An alanine on a helix of YukD, a protein from the Bacillaceae, offers nothing but a methyl group and its backbone, yet the nanobody studied here gathers around it. Beside it, hydrophobic side chains fill the space between the helix and a strand, and charged and amide groups line the rim. Every structure and every effect on binding described here is computed rather than measured, and may be mistaken.

The YukD sequence: MATQSHINVTVDFSLCQDGAYDVRIPIGQPVKQLIGNIIDALKLDVRKEELFAMQVPLKQLILADDDRIAAFPITNGDVLVVLPSTSARTNVS

The starting nanobody: QLQLVESGGGLVQAGGSMRLSCAASRNLNGYVLGWHRQAPGKQRELVAKILDDLLIYADSVKGRFTISRDNTKNTVYLQMNSLKVEDTAVYYCAADDRRTGEEYWGQGTQVTVSS

Numbering runs sequentially along each chain, without an antibody scheme. The alanine is the target's Ala41. The binder rests Val32 and Leu51 against it and hydrogen-bonds to its backbone through Lys49. From CDR2, Leu54 and Ile56 cover the target's Val23, Ile38 and Leu42. Salt bridges join the binder's Lys62 to YukD's Asp22 and, in CDR3, Arg98 to YukD's Asp40 and both Asp96 and Glu103 to its Lys43. Each variant is built on the best design so far, the incumbent, and compared with it.

The first variant changes the binder's leucine 54 to methionine, isoleucine 56 to phenylalanine and arginine 98 to lysine, and predicted affinity falls. The old residues cover the hydrophobic patch and bond to the target's Asn37 and Asp40. Each replacement keeps the chemical class but alters the shape, which may matter here, although the variant cannot be placed reliably enough to show its contacts.

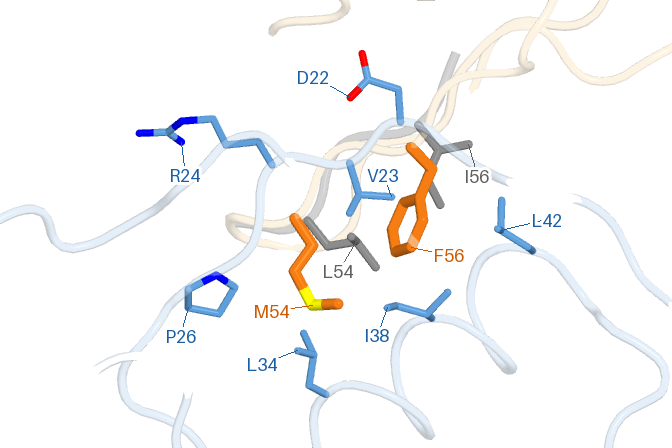
Leucine 54 to methionine and isoleucine 56 to phenylalanine near the target's Val23, Ile38 and Leu42, with old side chains gray, new ones orange and target residues blue. Here and below, any dashes link polar atoms that lie close in one sampled model; only those that persist from model to model count as bonds in the text.

Changing isoleucine 56 to asparagine, on its own, lowers predicted affinity. The isoleucine lies against the target's Val23 and Leu42, while the asparagine's position is uncertain. A polar amide would probably give up water there without finding a hydrogen-bond partner in return.

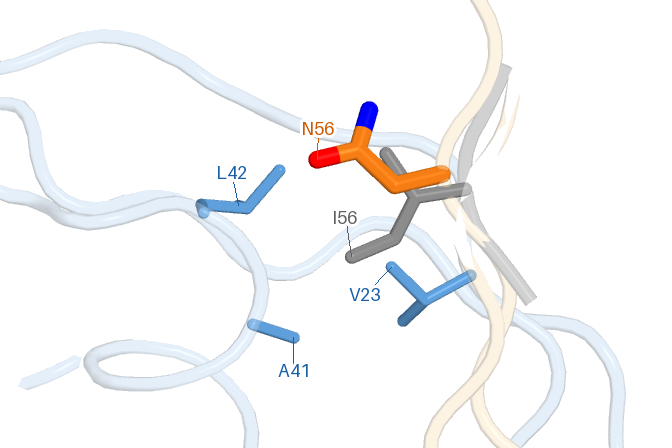
Isoleucine 56 to asparagine, overlaid on the earlier design's pose, with the target's Val23, Ala41 and Leu42.

With leucine 51 changed to methionine, the variant comes out ahead in the prediction and becomes the incumbent. Both side chains touch the target's Asn37 and Ala41. Elsewhere the binder's Ile56 gains contact with YukD's Tyr21, while Arg98 loses its bonds to the target helix. The flexible methionine may settle more comfortably on this surface, but such mixed contacts do not clearly explain the gain.

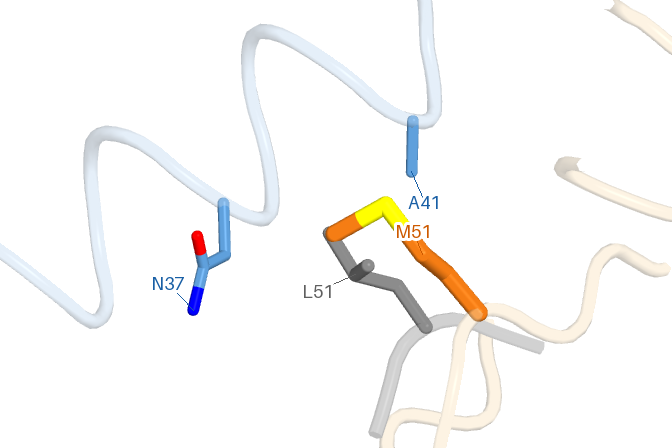
Leucine 51 to methionine beside the target's Asn37 and Ala41.

Lysine 49 to phenylalanine, leucine 55 to methionine and aspartate 96 to glutamate together make predicted affinity much lower. In the incumbent these positions meet the target's Ala41 backbone, Arg24 and Lys43, respectively. No dependable arrangement emerges for the variant. Phenylalanine cannot supply lysine's hydrogen bond, a plausible cost that cannot be separated from the other changes.

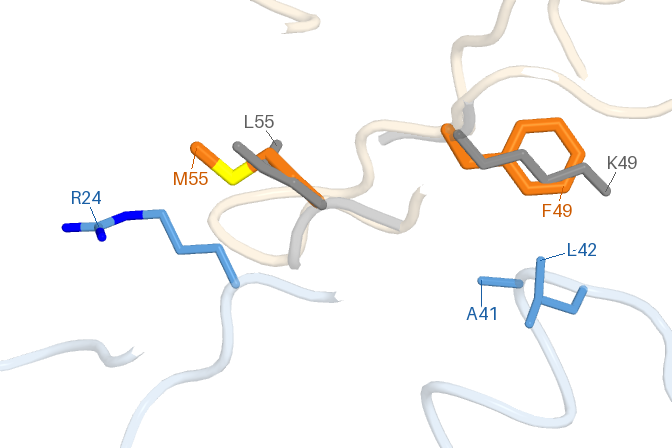
Leucine 55 to methionine and lysine 49 to phenylalanine, with the target's Arg24, Ala41 and Leu42.

The next variant changes methionine 51 back to leucine, leucine 55 to glutamate and isoleucine 56 to valine, and predicted affinity rises sharply. Glu55 keeps the packing and backbone hydrogen bond that leucine makes with the target's Arg24 and adds a salt bridge. The smaller Val56 still touches YukD's Leu42 but leaves its Tyr21 and Val23, while Leu51 has the same partners as methionine. Among other shifts, the binder's Arg98 regains its hydrogen bond to the target's Asn37, and Tyr57 loses a backbone bond to the target's Asp22. Pairing the arginine with an acid is the likeliest source of the gain, though no variant isolates it. All three changes are carried forward.

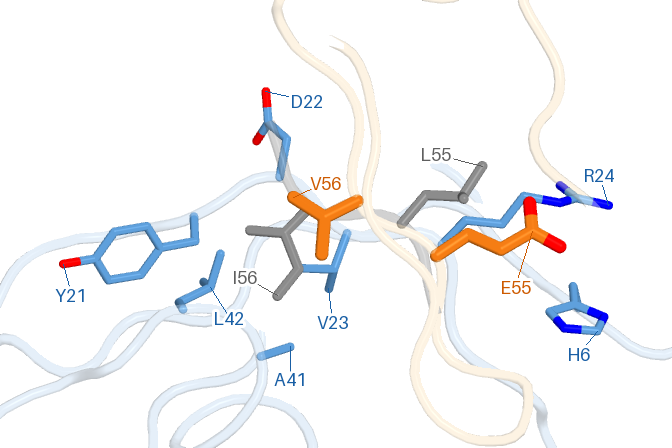
Isoleucine 56 to valine and leucine 55 to glutamate, with the target's Val23, Arg24 and Leu42.

Changing valine 32 to leucine, lysine 49 to isoleucine and leucine 54 to phenylalanine puts the variant far behind in the prediction. The first two positions normally meet the target's Ala41, and Leu54 nestles among its Val23, Ile25, Asn37 and Ile38. The new contacts are unresolved, but crowding and the loss of lysine's hydrogen-bond donor could both contribute.

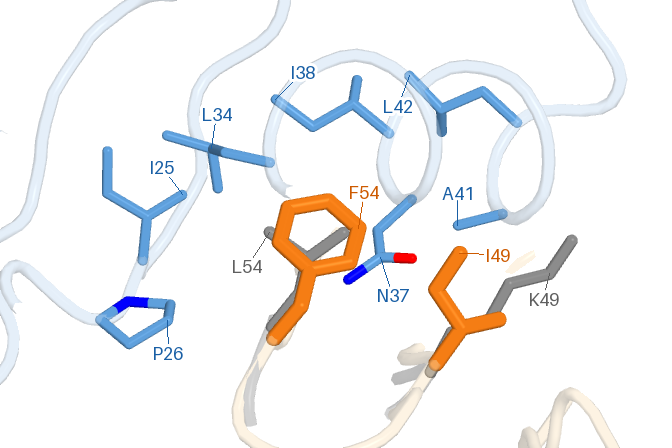
Leucine 54 to phenylalanine and lysine 49 to isoleucine, with the target's Ile25, Asn37, Ile38 and Ala41.

When leucine 51 changes to tryptophan, valine 56 to phenylalanine and arginine 98 to threonine, predicted affinity falls steeply. Large rings replace aliphatic groups that lie against the target's Asn37, Ala41 and Leu42, and threonine cannot form arginine's salt bridge with its Asp40. Without a trustworthy model of the complex, excess bulk and lost charge remain conjectures.

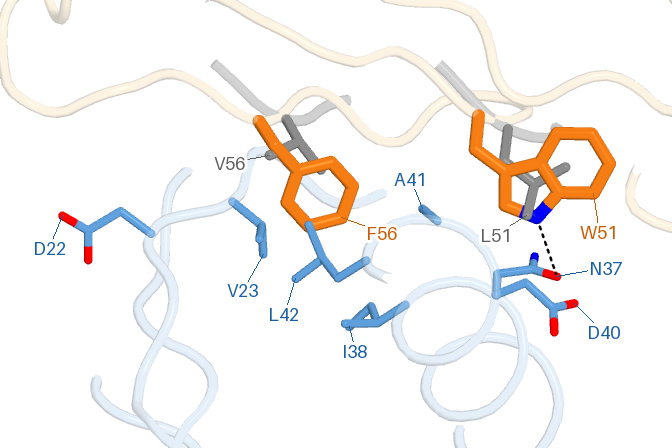
Valine 56 to phenylalanine and leucine 51 to tryptophan, with the target's Val23, Asn37, Ala41 and Leu42.

A variant with lysine 49 changed to serine, aspartate 52 to glutamate and tyrosine 57 to histidine has much lower predicted affinity. Ser49 still bonds to the target's Ala41 backbone, and His57 gains a backbone bond to its Asp22, where tyrosine only grazes its Arg24. Glu52 finds no lasting partner in place of aspartate's faint contacts. The binder's Leu51 slips off YukD's Ala41 and Asp53 off its Pro26, but other contacts appear, so the size of the loss is poorly explained.

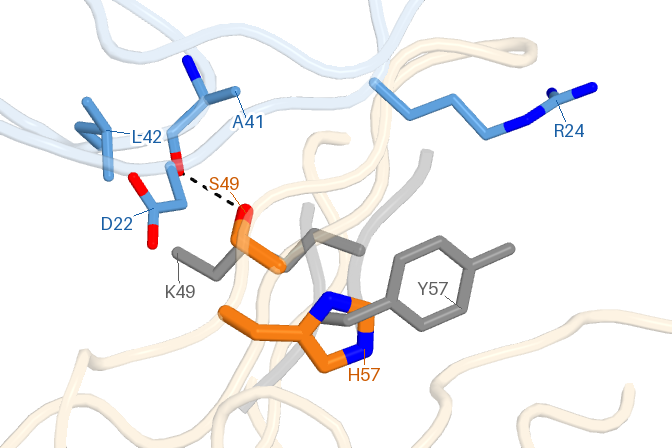
Lysine 49 to serine and tyrosine 57 to histidine, with the target's Asp22, Arg24 and Ala41.

In CDR3, aspartate 96 to glutamate, arginine 98 to serine and glutamate 103 to aspartate leave the variant behind in the prediction. Glu96 preserves the salt bridge to the target's Lys43. The shorter Asp103 no longer holds that lysine, and Ser98 gives up arginine's bonds to the target's Asn37 and Asp40. Reach, as well as charge, appears to matter along this rim.

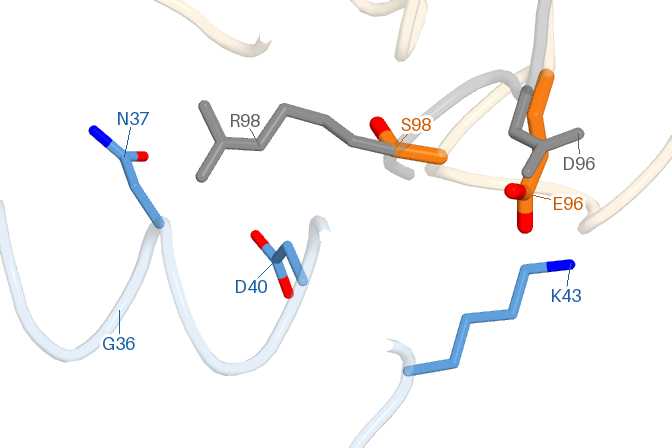
Arginine 98 to serine and aspartate 96 to glutamate, with the target's Asn37, Asp40 and Lys43.

Leucine 51 to isoleucine, aspartate 52 to glutamate and arginine 98 to glutamine come next, and predicted affinity is lower. This time Glu52 hydrogen-bonds to the target's Gln29, Gln33 and Asn37. However, Ile51 loses YukD's Ala41, and Gln98 offers its Asp40 a hydrogen bond in place of a salt bridge. The new polar contacts seem not to repay the lost packing and charge pairing.

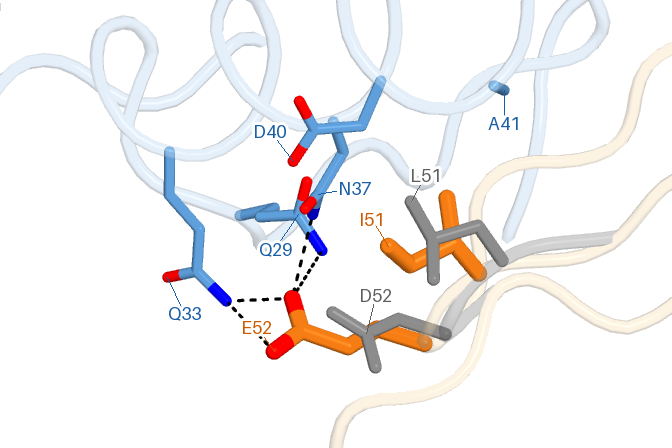
Aspartate 52 to glutamate and leucine 51 to isoleucine, with the target's Gln29, Gln33, Asn37 and Ala41.

Changing aspartate 53 to glutamate raises predicted affinity, and this variant becomes the incumbent. Either residue makes a backbone hydrogen bond with the target's His6 and rests on its Pro26. The differences lie nearby: the binder's Leu51 reaches YukD's Asp40 and Asp52 bonds to its Gln29, while Leu54 leaves its Ile25. The benefit may therefore be indirect, through a small reseating of CDR2.

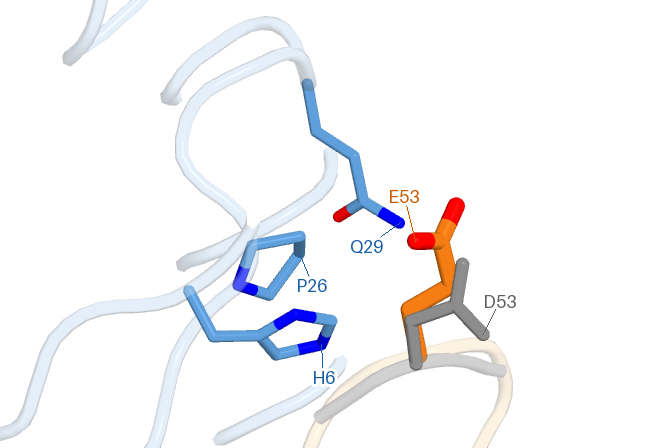
Aspartate 53 to glutamate, with the target's His6, Pro26 and Gln29.

With leucine 51 changed to asparagine, predicted affinity is far lower. Leucine spans the target's Asn37, Asp40 and Ala41, whereas the variant finds no convincing placement. Since the two side chains are similar in size, this single change suggests that the helix face needs a nonpolar partner.

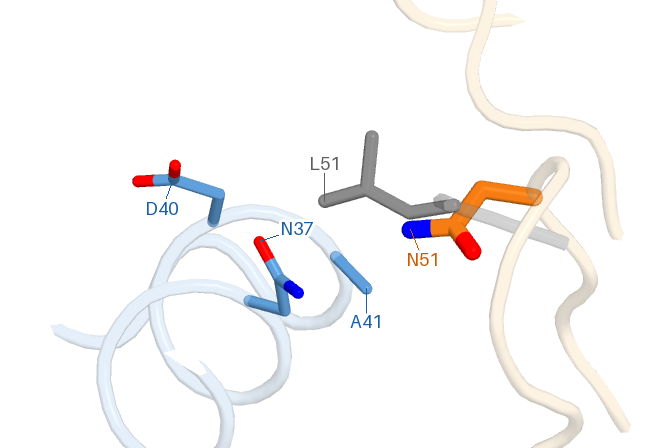
Leucine 51 to asparagine beside the target's Asn37, Asp40 and Ala41.

Valine 32 to threonine, leucine 54 to proline and glutamate 55 to alanine bring a large fall in predicted affinity. The new interface is uncertain, so only chemistry offers reasons. Threonine puts a hydroxyl where valine touches the target's Ala41, proline restricts the backbone and lacks leucine's reach toward its Val23 and Ile38, and alanine has no charge for its Arg24.

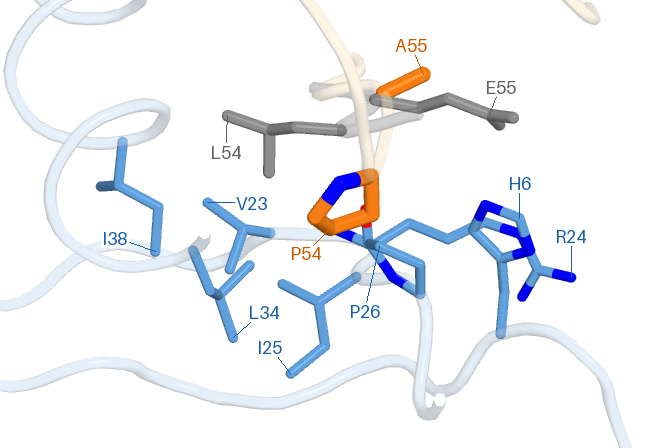
Leucine 54 to proline and glutamate 55 to alanine, overlaid on the earlier design's pose, with the target's Val23, Arg24 and Ile38.

Aspartate 96 to tryptophan, alone, comes out behind in the prediction. The ring lies against the target's Lys43 but forfeits the salt bridge. The binder's Leu51 also loses YukD's Asp40, and Asp52 its bond to YukD's Asn37. A countercharge seems to suit this lysine better than a broad aromatic surface.

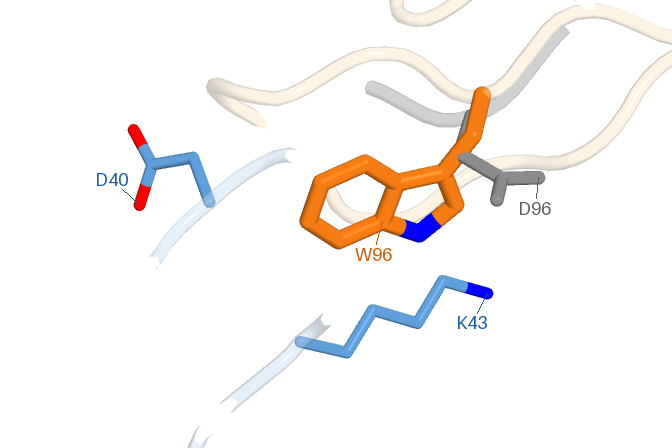
Aspartate 96 to tryptophan, with the target's Asp40 and Lys43.

Combining aspartate 96 to tryptophan with lysine 49 to leucine and leucine 54 to tyrosine lowers predicted affinity greatly. Leu49 touches the target's Leu42 but drops the bond to Ala41. Tyr54 leaves YukD's Val23 and Ile38 for its Ile25, Pro26 and Leu34, and hydrogen-bonds to its Asn37. Trp96 again packs without a salt bridge, and the binder's Asp52 lets go of the target's Gln29 and Gln33. The loss exceeds that from tryptophan alone, implicating position 49, position 54 or both.

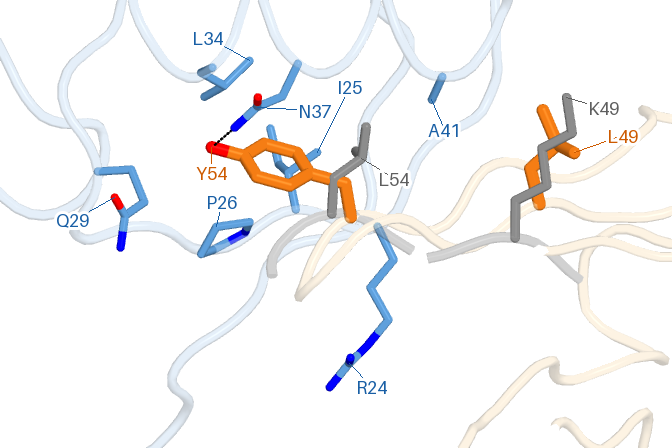
Leucine 54 to tyrosine and lysine 49 to leucine, with the target's Ile25, Pro26, Leu34, Asn37 and Ala41.

After changes of aspartate 52 to glycine, glutamate 53 to aspartate and glutamate 103 to aspartate, the variant lands far behind in the prediction. Gly52 loses the hydrogen bonds to the target's Gln29, Gln33 and Asn37, and Asp103 scarcely reaches its Lys43. Asp53 keeps its partners but undoes an earlier gain. Each change may bear part of the cost.

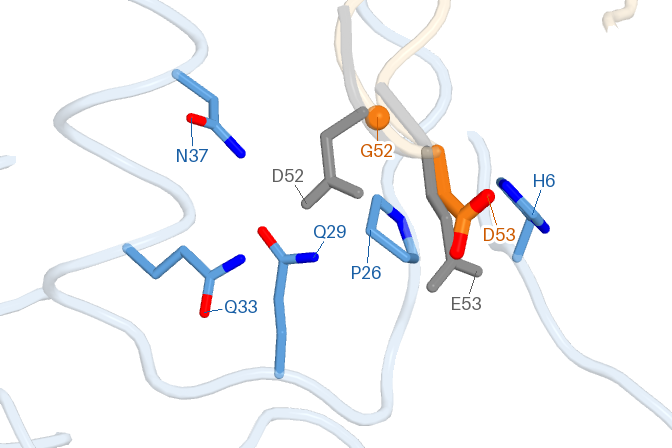
Glutamate 53 to aspartate and aspartate 52 to glycine, with the target's His6, Pro26, Gln29, Gln33 and Asn37.

When leucine 51 changes to tyrosine, predicted affinity falls a long way. The ring touches the same target residues, Asn37, Asp40 and Ala41, but the binder's Leu54 and Arg98 lose their packing and hydrogen bond, respectively, with that asparagine. The extra bulk apparently fits only at its neighbours' expense.

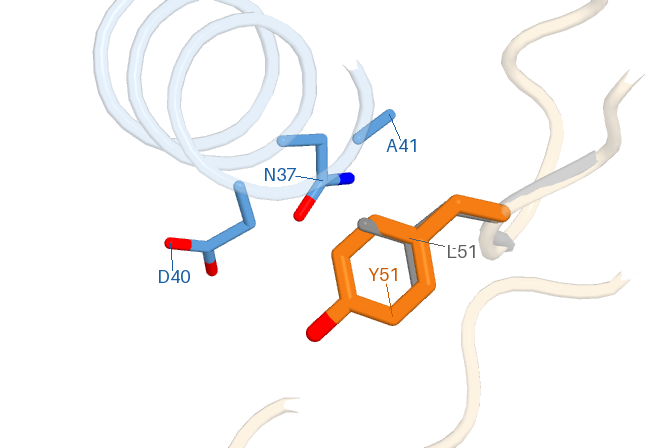
Leucine 51 to tyrosine beside the target's Asn37, Asp40 and Ala41.

The best design overall carries aspartate 53 to glutamate, leucine 55 to glutamate and isoleucine 56 to valine. Its predicted affinity is far higher than that of the start, and its interface is modelled with confidence.

Its sequence: QLQLVESGGGLVQAGGSMRLSCAASRNLNGYVLGWHRQAPGKQRELVAKILDELEVYADSVKGRFTISRDNTKNTVYLQMNSLKVEDTAVYYCAADDRRTGEEYWGQGTQVTVSS

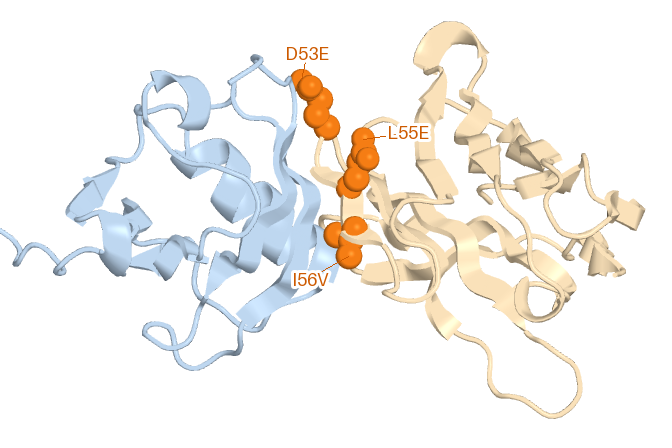
The whole final complex, with the target pale blue, the binder pale orange and side chains that differ from the start as orange spheres.

Against YukD, the predictions favor a CDR2 with a core of modestly sized hydrophobic side chains. Binder position 51 suits leucine, or methionine in the one setting tried, over the target's Ala41, while asparagine and tyrosine are each costly. Leucine at 54 and valine at 56 cover the adjoining hydrophobic patch, with Val32 and Lys49 of the binder closing around the alanine, although the evidence for these residues comes mostly from combined changes.

Around that core, the predictions favor complementary polar groups with enough reach: glutamate at 55 for the target's Arg24, aspartate at 52 for its cluster of amides, glutamate at 53 beside its His6 and Pro26, arginine at 98 for its Asp40, and aspartate at 96 with glutamate at 103 for its Lys43. They argue against aromatic rings or polar amides in the core, and against shortening or neutralizing the charged side chains at the rim.